Engineer: A glutamate on a helix of the UPF0346 protein PEPE_1063 is touched by both chains of our starting antibody Fv.

The target sequence is: MKKSFFEYLMTQRNPQPNNEVEEFANQAFFDQVFPKQSRDFDEISKYLELNAGYLQSMSIFDSAWQRYLESEQF

The starting design is: VH: QVQLVQSGAEVKKPGSSVKVSCKASGYTFTSFSIHWVRQAPGQGLEWIGVIWLGDGETAYNQKFKGRATITADKSTSTAYMELSSLRSEDTAVYYCARLVKVRGKPIRLFGVWGQGTLVTVSS VL: QIQLTQSPSSLSASVGDRVTITCSASSSVDDMYWYQQKPGKAPKAWIYKTSNLYSGVPSRFSGSGSGTDYTLTISSLQPEDFATYYCQQYGRAQSTFGGGTKVEIK

Structure prediction before any mutation:
């Protein structure tokens, strides 16, 4: 069963983050309105662009998305 | 093949409005946002705004907020940008653009552009 | 919001020259994007995420930088490189472009 992006992102949380993706994961954990079931890049990208003040740049999301896509491969 | 084809050139008087169309083909229209960028003669590129086609939400460069309206018609796979209260400074080529994928991965790069629509505002 | 200042605004160089174009941001950005535009044509995607060449871009082009200062370099200028180059940043629900650098051969 394939994970949503949010489900993947929650596996990247780290109390002492080593990179910006882990920091993003930590902050997204507290974002109660994140589209948690979505697997759609454009939907999640739009949400973050309009609502995610905690995200310093969209490049961080793009990196997290790339890791998500790689995690969904055999 | 992914294409964005825009409406033809327009000549407008100050104070009027213009609506430029951008017809998309070769991909699922609702899967990518459409951005609008303009370029005044001899000048650089200026981002106007974006529409996300899944739900029709928009965001605008503050400079154009209140004058620009970006819309879309999903049934015809066409996005529109309307600019009102035209001034001579609005004379420009108006482009629609879409982000691209590299090796199947979406990136924040305008790799697909319409051919541009010249809008001339003169009295 | 973030202003991008390109330098120089124009330059002339000979075939074979090394050309460097700079782009300075008014505040720190994570990445820079670059476009090539020839007269009468729409811009073409050129460099993404600071240093990655888009499909079809010759290897004589490179990009680098971080923070507020970014560069596009052509290691050996060719006649087909005559164009205007724009830097661009993409933020949350906003984007800005630099003013452009016109590269002329000779």
């Amino acid at each position: 069963m394939k994970k949503s992006f949010f489900e993947y992102l929650m596996t990247q949380r780290n109390p002492q983050p080593n990179n910006e993706v882990e920091e993003f994961a930590n902050q997204a954990f507290f974002d109660q309105v994140f589209p948690k079931q979505s697997r759609d890049f454009d939907e999640i990208s739009k949400y973050l662009e309009l609502n995610a003040g905690y995200l310093q740049s969209m490049s961080i999301f793009d990196s997290a998305w790339q890791r998500y896509l790689e995690s969904e491969q055999f | 093949q992914v294409q964005l084809v825009q409406s033809g050139a327009e000549v407008k008087k100050p104070g009027s409005s213009v609506k430029v169309s951008c017809k998309a083909s070769g991909y699922t229209f609702t899967s990518f946002s459409i951005h609008w960028v303009r370029q005044a003669p001899g000048q650089g590129l200026e981002w106007i705004g974006v529409i996300w086609l899944g739900d029709g939400e928009t965001a605008y460069n503050q400079k154009f907020k209140g004058r620009a309206t970006i819309t879309a018609d999903k049934s015809t796979s066409t996005a529109y940008m309307e600019l009102s209260s035209l001034r001579s400074e609005d004379t420009a080529v108006y482009y629609c653009a879409r982000l691209v994928k590299v090796r199947g991965k979406p990136i924040r790069l305008f790799g697909v552009w319409g051919q541009g629509t010249l809008v001339t505002v003169s009295s | 919001q973030i202003q991008l200042t390109q330098s120089p605004s124009s330059l002339s160089a000979s075939v074979g020259d090394r050309v460097t174009i700079t782009c300075s941001a008014s505040s720190s950005v994570d990445d820079m994007y670059w476009y090539q535009q020839k007269p009468g044509k729409a811009p073409k995607a050129w460099i993404y995420k600071t240093s990655n060449l888009y499909s079809g871009v010759p290897s004589r082009f490179s990009g680098s930088g971080s923070g507020t200062d970014y560069t596009l370099t052509i290691s050996s200028l060719q006649p087909e490189d005559f164009a205007t180059y724009y830097c661009q940043q993409y933020g949350r629900a906003q984007s800005t472009f630099g003013g452009g650098t016109k590269v002329e051969i000779k």

Analyst: Every structure and binding effect here is a computational prediction, with no experimental measurement behind it. Numbering is sequential along each chain, and antibody residues are marked heavy-chain or light-chain. That glutamate is target Glu49. Each mutant is compared with the template, the best design so far.

Engineer: What does heavy-chain arginine 108 to tyrosine do?

Analyst: Predicted binding is far weaker. In CDR-H3, the arginine forms salt bridges with target Glu49 and Asp62, hydrogen-bonds to Ser45, and lies against Met58 and Asp62. The mutant has no reliable pose, plausibly because a neutral ring cannot replace those charge pairs.

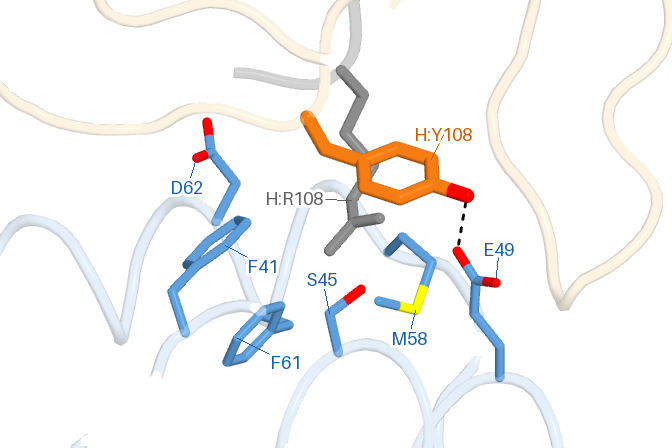
Heavy-chain arginine 108 (gray) to tyrosine (orange), with target residues in blue, including Ser45, Glu49 and Asp62. Only one of the repeated predictions is pictured each time, with dashes for its possible hydrogen bonds; some don't hold up in repeat predictions, and the text doesn't count them.

Engineer: And heavy-chain serine 33 to tyrosine?

Analyst: Predicted binding is about the same, so the template stays. This CDR-H1 position loses its backbone hydrogen bond to target Asp42, and the ring finds no lasting partner. Heavy-chain Asp55 also stops packing against target Lys46, at no evident cost.

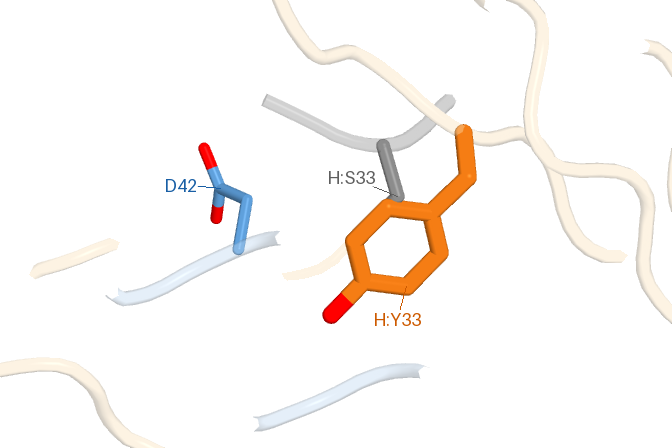
Heavy-chain serine 33 to tyrosine, beside target Asp42.

Engineer: What about heavy-chain lysine 105 to arginine?

Analyst: That strengthens predicted binding, and the mutant becomes the template. The CDR-H3 lysine rests against target Gln66 and Leu69. Arginine keeps Gln66 and exchanges Leu69 for a salt bridge with Glu70, perhaps because its charged group reaches farther.

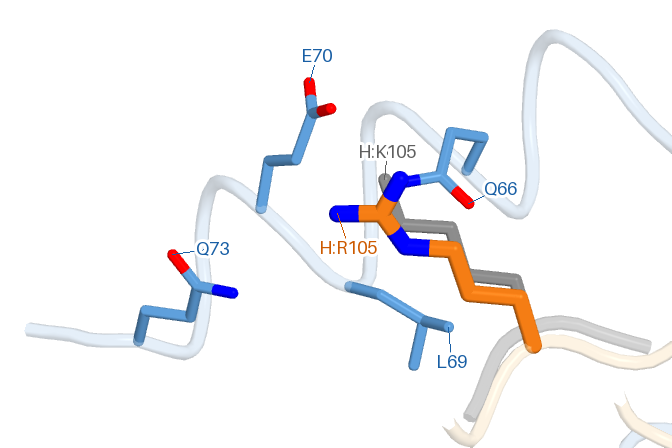
Heavy-chain lysine 105 to arginine, near target Gln66, Leu69 and Glu70.

Engineer: Heavy-chain leucine 109 to asparagine?

Analyst: Predicted binding is essentially unchanged, and leucine stays. Neither side chain holds a target contact from this CDR-H3 position. Some packing against target Glu49, Met58 and Trp65 disappears elsewhere without an apparent penalty.

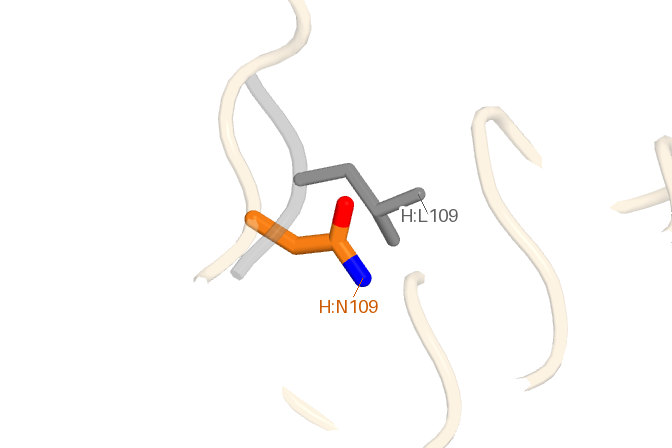
Heavy-chain leucine 109 to asparagine, with no target residue near enough to draw.

Engineer: How does heavy-chain serine 33 to arginine fare?

Analyst: Binding is predicted to be stronger, and the edit is carried forward. In place of the backbone hydrogen bond, arginine lies against target Asp42 and forms salt bridges with both Asp42 and Glu49. Since tyrosine brings no gain here, charge probably matters more than bulk. Light-chain Lys49 also gains a salt bridge with target Asp62, while CDR-H2 gives up some packing.

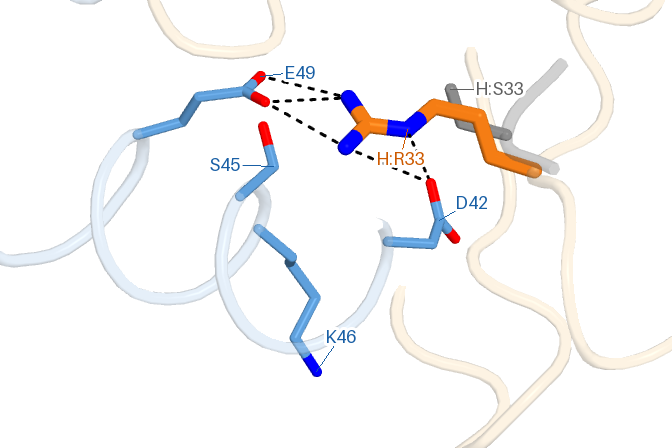
Heavy-chain serine 33 to arginine, with target Asp42, Ser45, Lys46 and Glu49.

Engineer: Suppose we combine heavy-chain tryptophan 52 to serine with heavy-chain arginine 108 to asparagine.

Analyst: The pair gives much weaker predicted binding. It removes the CDR-H2 ring that rests on target Lys46, along with the charge that links Glu49 and Asp62. No dependable pose emerges, and the two effects cannot be separated.

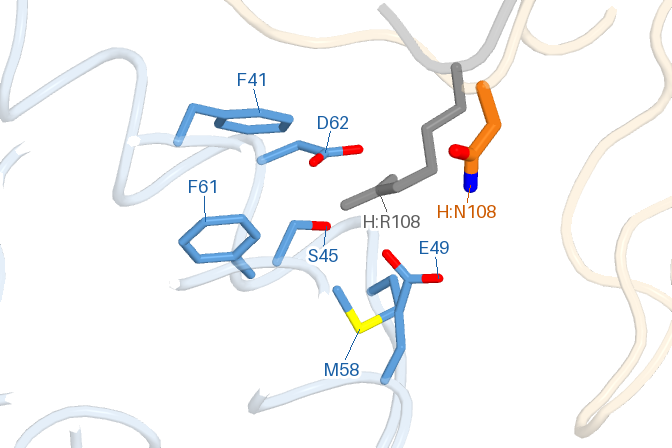
Heavy-chain arginine 108 to asparagine, laid onto the template's pose near target Ser45, Glu49 and Asp62.

Engineer: And heavy-chain arginine 108 to tryptophan?

Analyst: Predicted binding weakens, so arginine stays. Tryptophan settles against target Phe41 and Glu49, but the salt bridges and the Ser45 hydrogen bond are gone. Light-chain Tyr90 gains a hydrogen bond to target Glu49, while heavy-chain Pro106 leaves target Trp65. Aromatic packing seems a poor exchange for a positive charge between acids.

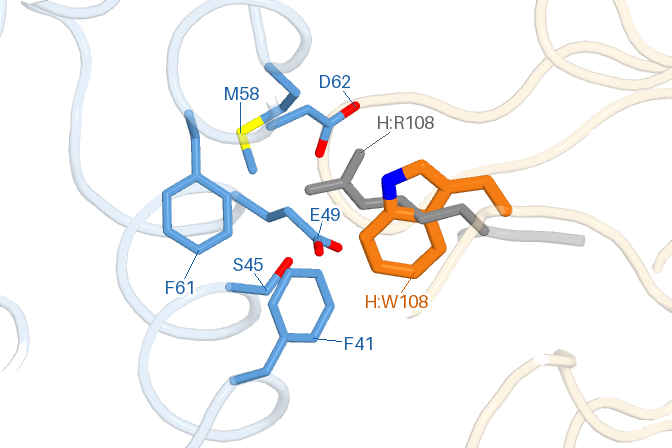
Heavy-chain arginine 108 to tryptophan, among target Phe41, Glu49 and Asp62.

Engineer: What happens with light-chain arginine 92 to phenylalanine?

Analyst: Predicted binding holds level, and the edit is not kept. The CDR-L3 arginine touches target Glu49 and hydrogen-bonds to the backbone of Ala52 and Leu55 in a loop. Phenylalanine cannot make those bonds but spreads across Glu49, Leu55, Gln56, Ser57 and Met58. That broader packing may compensate, as may a new hydrogen bond from light-chain Asp30 to target Ser59.

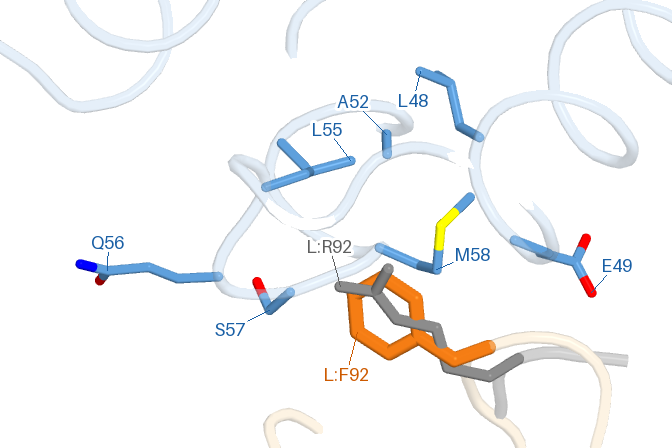
Light-chain arginine 92 to phenylalanine, with target Glu49, Ala52 and Leu55 through Met58.

Engineer: Heavy-chain arginine 108 to leucine?

Analyst: This mutant has weaker predicted binding and is set aside. Leucine only grazes target Glu49 and offers nothing polar to Ser45 or Asp62, which likely explains the drop. Nearby, heavy-chain Arg105 and Pro106 lose their packing against target Gln66 and Trp65, respectively.

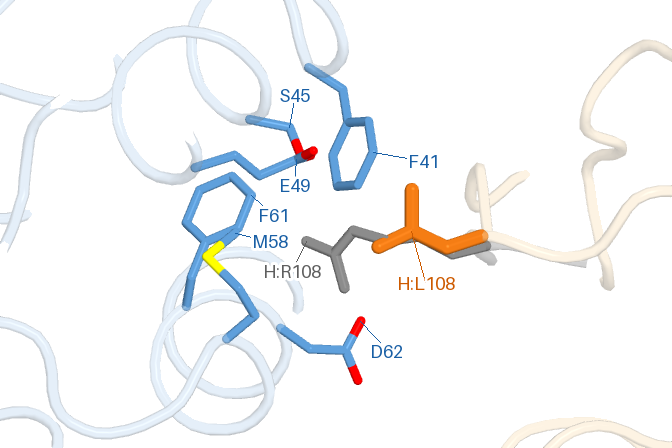
Heavy-chain arginine 108 to leucine, near target Ser45, Glu49 and Asp62.

Engineer: What about heavy-chain leucine 99 to arginine together with light-chain alanine 93 to histidine?

Analyst: Predicted binding is stronger, and both edits enter the template. In CDR-H3, the leucine has no stable target contact, and arginine just brushes Glu49. In CDR-L3, histidine trades alanine's backbone hydrogen bond to target Glu49 for packing against Glu49 and Leu50. Light-chain Asp30 also picks up target Ser59, though light-chain Lys49 loses its salt bridge. Extra packing or positive charge near the acid could help, but neither edit can be credited alone.

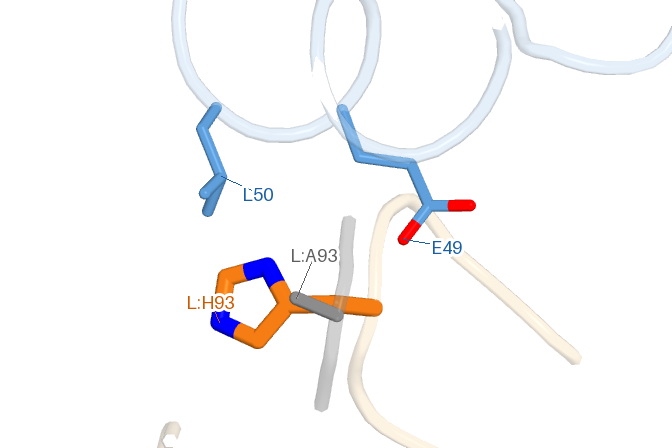
Light-chain alanine 93 to histidine, beside target Glu49 and Leu50.

Engineer: On this template, what does heavy-chain arginine 108 to tryptophan do?

Analyst: It makes predicted binding far weaker. Arginine's links to target Ser45, Glu49, Met58 and Asp62 vanish, and here the ring finds no lasting contact. Heavy-chain Arg105 also lets go of target Gln66, suggesting that the disturbance spreads along the loop.

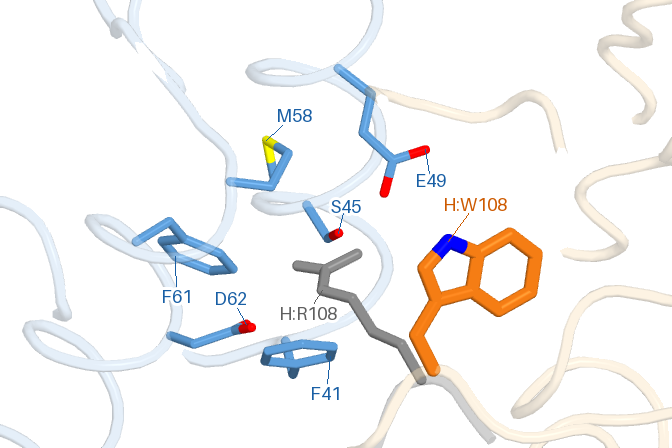
Heavy-chain arginine 108 to tryptophan, with target Ser45, Glu49, Met58 and Asp62.

Engineer: And heavy-chain arginine 99 to valine with light-chain arginine 92 to proline?

Analyst: Much weaker binding is predicted. Valine loses the faint touch on target Glu49. Proline sits against target Gln56, Ser57 and Met58 but cannot donate the hydrogen bonds that arginine makes to the backbone of Leu48, Ala52 and Leu55. Heavy-chain Arg108 also loses its salt bridge with target Glu49. Either edit could be responsible.

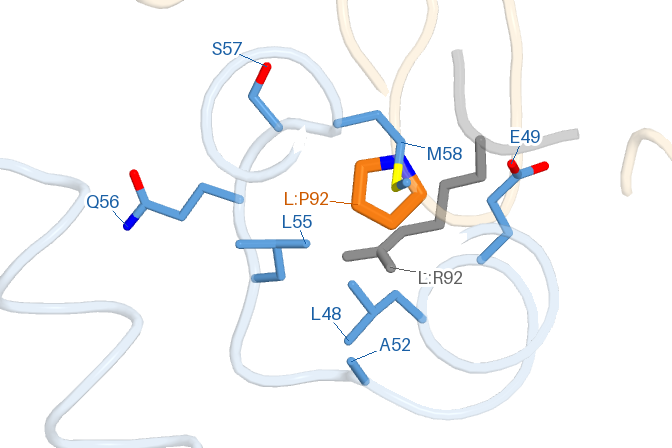
Light-chain arginine 92 to proline, with target Leu48, Ala52 and Leu55 through Met58.

Engineer: How about heavy-chain glycine 104 to glutamate plus light-chain arginine 92 to glycine?

Analyst: Predicted binding comes out weaker, so neither is kept. The CDR-H3 position only skims target Leu69 before and after. The new light-chain glycine gives up the hydrogen bonds to the target backbone and hardly reaches Glu49 and Met58. That loss is a plausible cause, although adding a negative charge near an acidic surface may contribute.

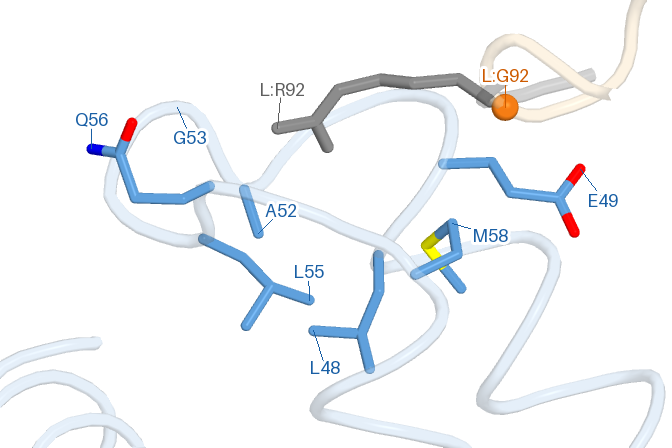
Light-chain arginine 92 to glycine, near target Leu48, Glu49, Ala52 and Leu55.

Engineer: Heavy-chain serine 31 to histidine, with heavy-chain proline 106 to phenylalanine?

Analyst: Together they weaken predicted binding greatly. Histidine loses serine's marginal contact with target Asp42 from CDR-H1. The CDR-H3 proline nestles against target Phe41 and Trp65, whereas phenylalanine retains only Phe41. Proline's compact ring may fit better and shape the loop, but this pair does not isolate its role.

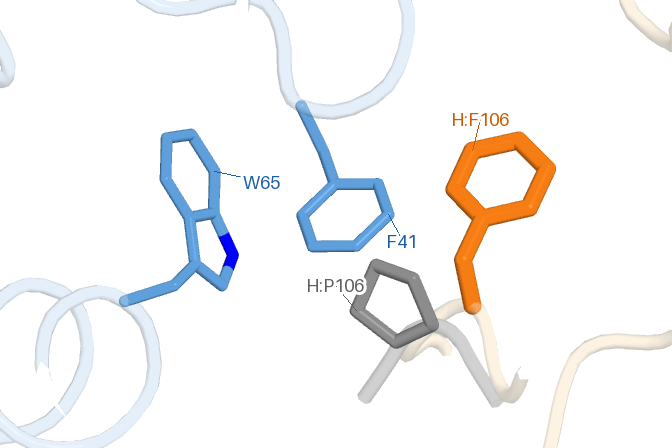
Heavy-chain proline 106 to phenylalanine, beside target Phe41 and Trp65.

Engineer: What comes of light-chain aspartate 30 to asparagine and light-chain tyrosine 90 to arginine?

Analyst: Predicted binding is far weaker. In CDR-L1, asparagine keeps the hydrogen bond to target Ser57 and the packing against Ser59, but swaps the Ser59 hydrogen bond for one to Glu20. The CDR-L3 tyrosine has no consistent target contact in this template, and arginine scarcely meets Glu49 and Ser57. These modest changes do not explain so large a drop.

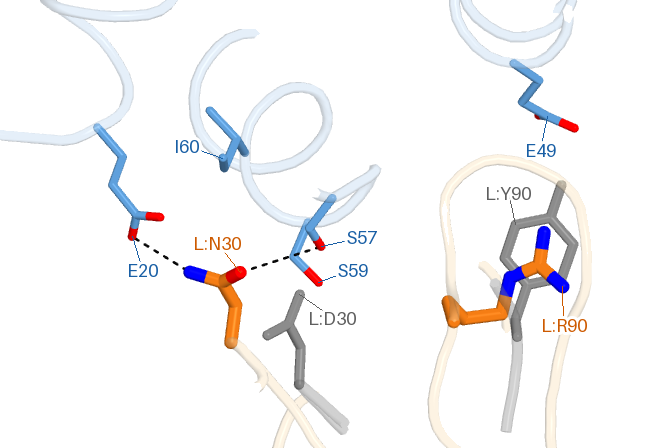
Light-chain aspartate 30 to asparagine and tyrosine 90 to arginine, with target Glu20, Glu49, Ser57 and Ser59.

Engineer: And heavy-chain arginine 108 to leucine on the current template?

Analyst: That leaves predicted binding much weaker. Leucine still lies against target Met58 and Asp62, but the salt bridges and hydrogen bond go, and the pose shifts. Heavy-chain Arg99 now pairs with target Glu49, and heavy-chain Arg33 bonds to target Ser45, apparently without making up the loss. Light-chain Asp30 also loses its hydrogen bonds to target Ser57 and Ser59.

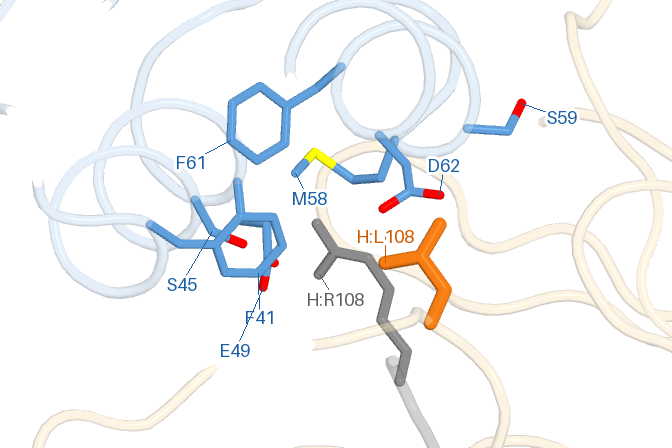
Heavy-chain arginine 108 to leucine, among target Ser45, Glu49, Met58 and Asp62.

Engineer: Which design is best overall?

Analyst: The template carrying heavy-chain serine 33 to arginine, leucine 99 to arginine and lysine 105 to arginine, plus light-chain alanine 93 to histidine. Its predicted binding is far stronger than the starting design's, and its interface is modelled with confidence.

Its sequence is: VH: QVQLVQSGAEVKKPGSSVKVSCKASGYTFTSFRIHWVRQAPGQGLEWIGVIWLGDGETAYNQKFKGRATITADKSTSTAYMELSSLRSEDTAVYYCARRVKVRGRPIRLFGVWGQGTLVTVSS VL: QIQLTQSPSSLSASVGDRVTITCSASSSVDDMYWYQQKPGKAPKAWIYKTSNLYSGVPSRFSGSGSGTDYTLTISSLQPEDFATYYCQQYGRHQSTFGGGTKVEIK

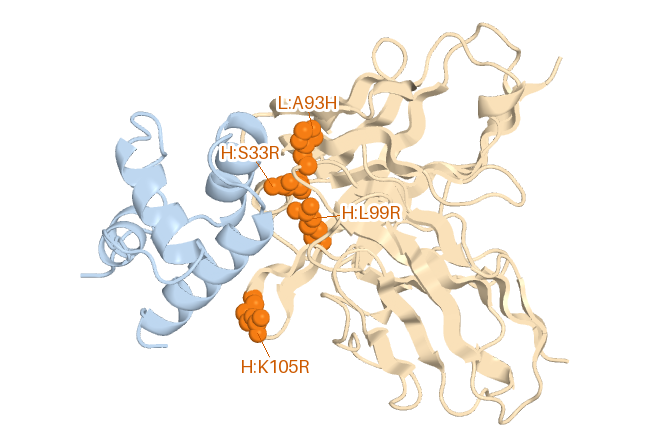
The final complex, with the target pale blue, the binder pale orange and side chains changed from the start as orange spheres.

Engineer: What does this target want from a binder?

Analyst: The predictions favor arginines that span its helical acids: heavy-chain Arg108 between target Glu49 and Asp62, and heavy-chain Arg33 between target Asp42 and Glu49. They also prefer arginine to lysine at heavy-chain 105, which ends up hydrogen-bonded to target Gln66.

Around that core, heavy-chain Asp55 and Glu57 pair with target Lys46, heavy-chain Trp52 and light-chain His93 cover target Leu50, and heavy-chain Pro106 fits against target Phe41 and Trp65. Light-chain Asp30 bonds to target Ser57 and Ser59. None of these is tested alone. Light-chain 92 appears to suit a large side chain, either arginine for backbone hydrogen bonds or phenylalanine for packing.

Above all, the predictions argue against an aromatic or aliphatic replacement for heavy-chain Arg108. Paired edits also caution, less directly, against proline or glycine at light-chain 92, a bulky ring at heavy-chain 106, and assuming that any arginine added near target Glu49 will help.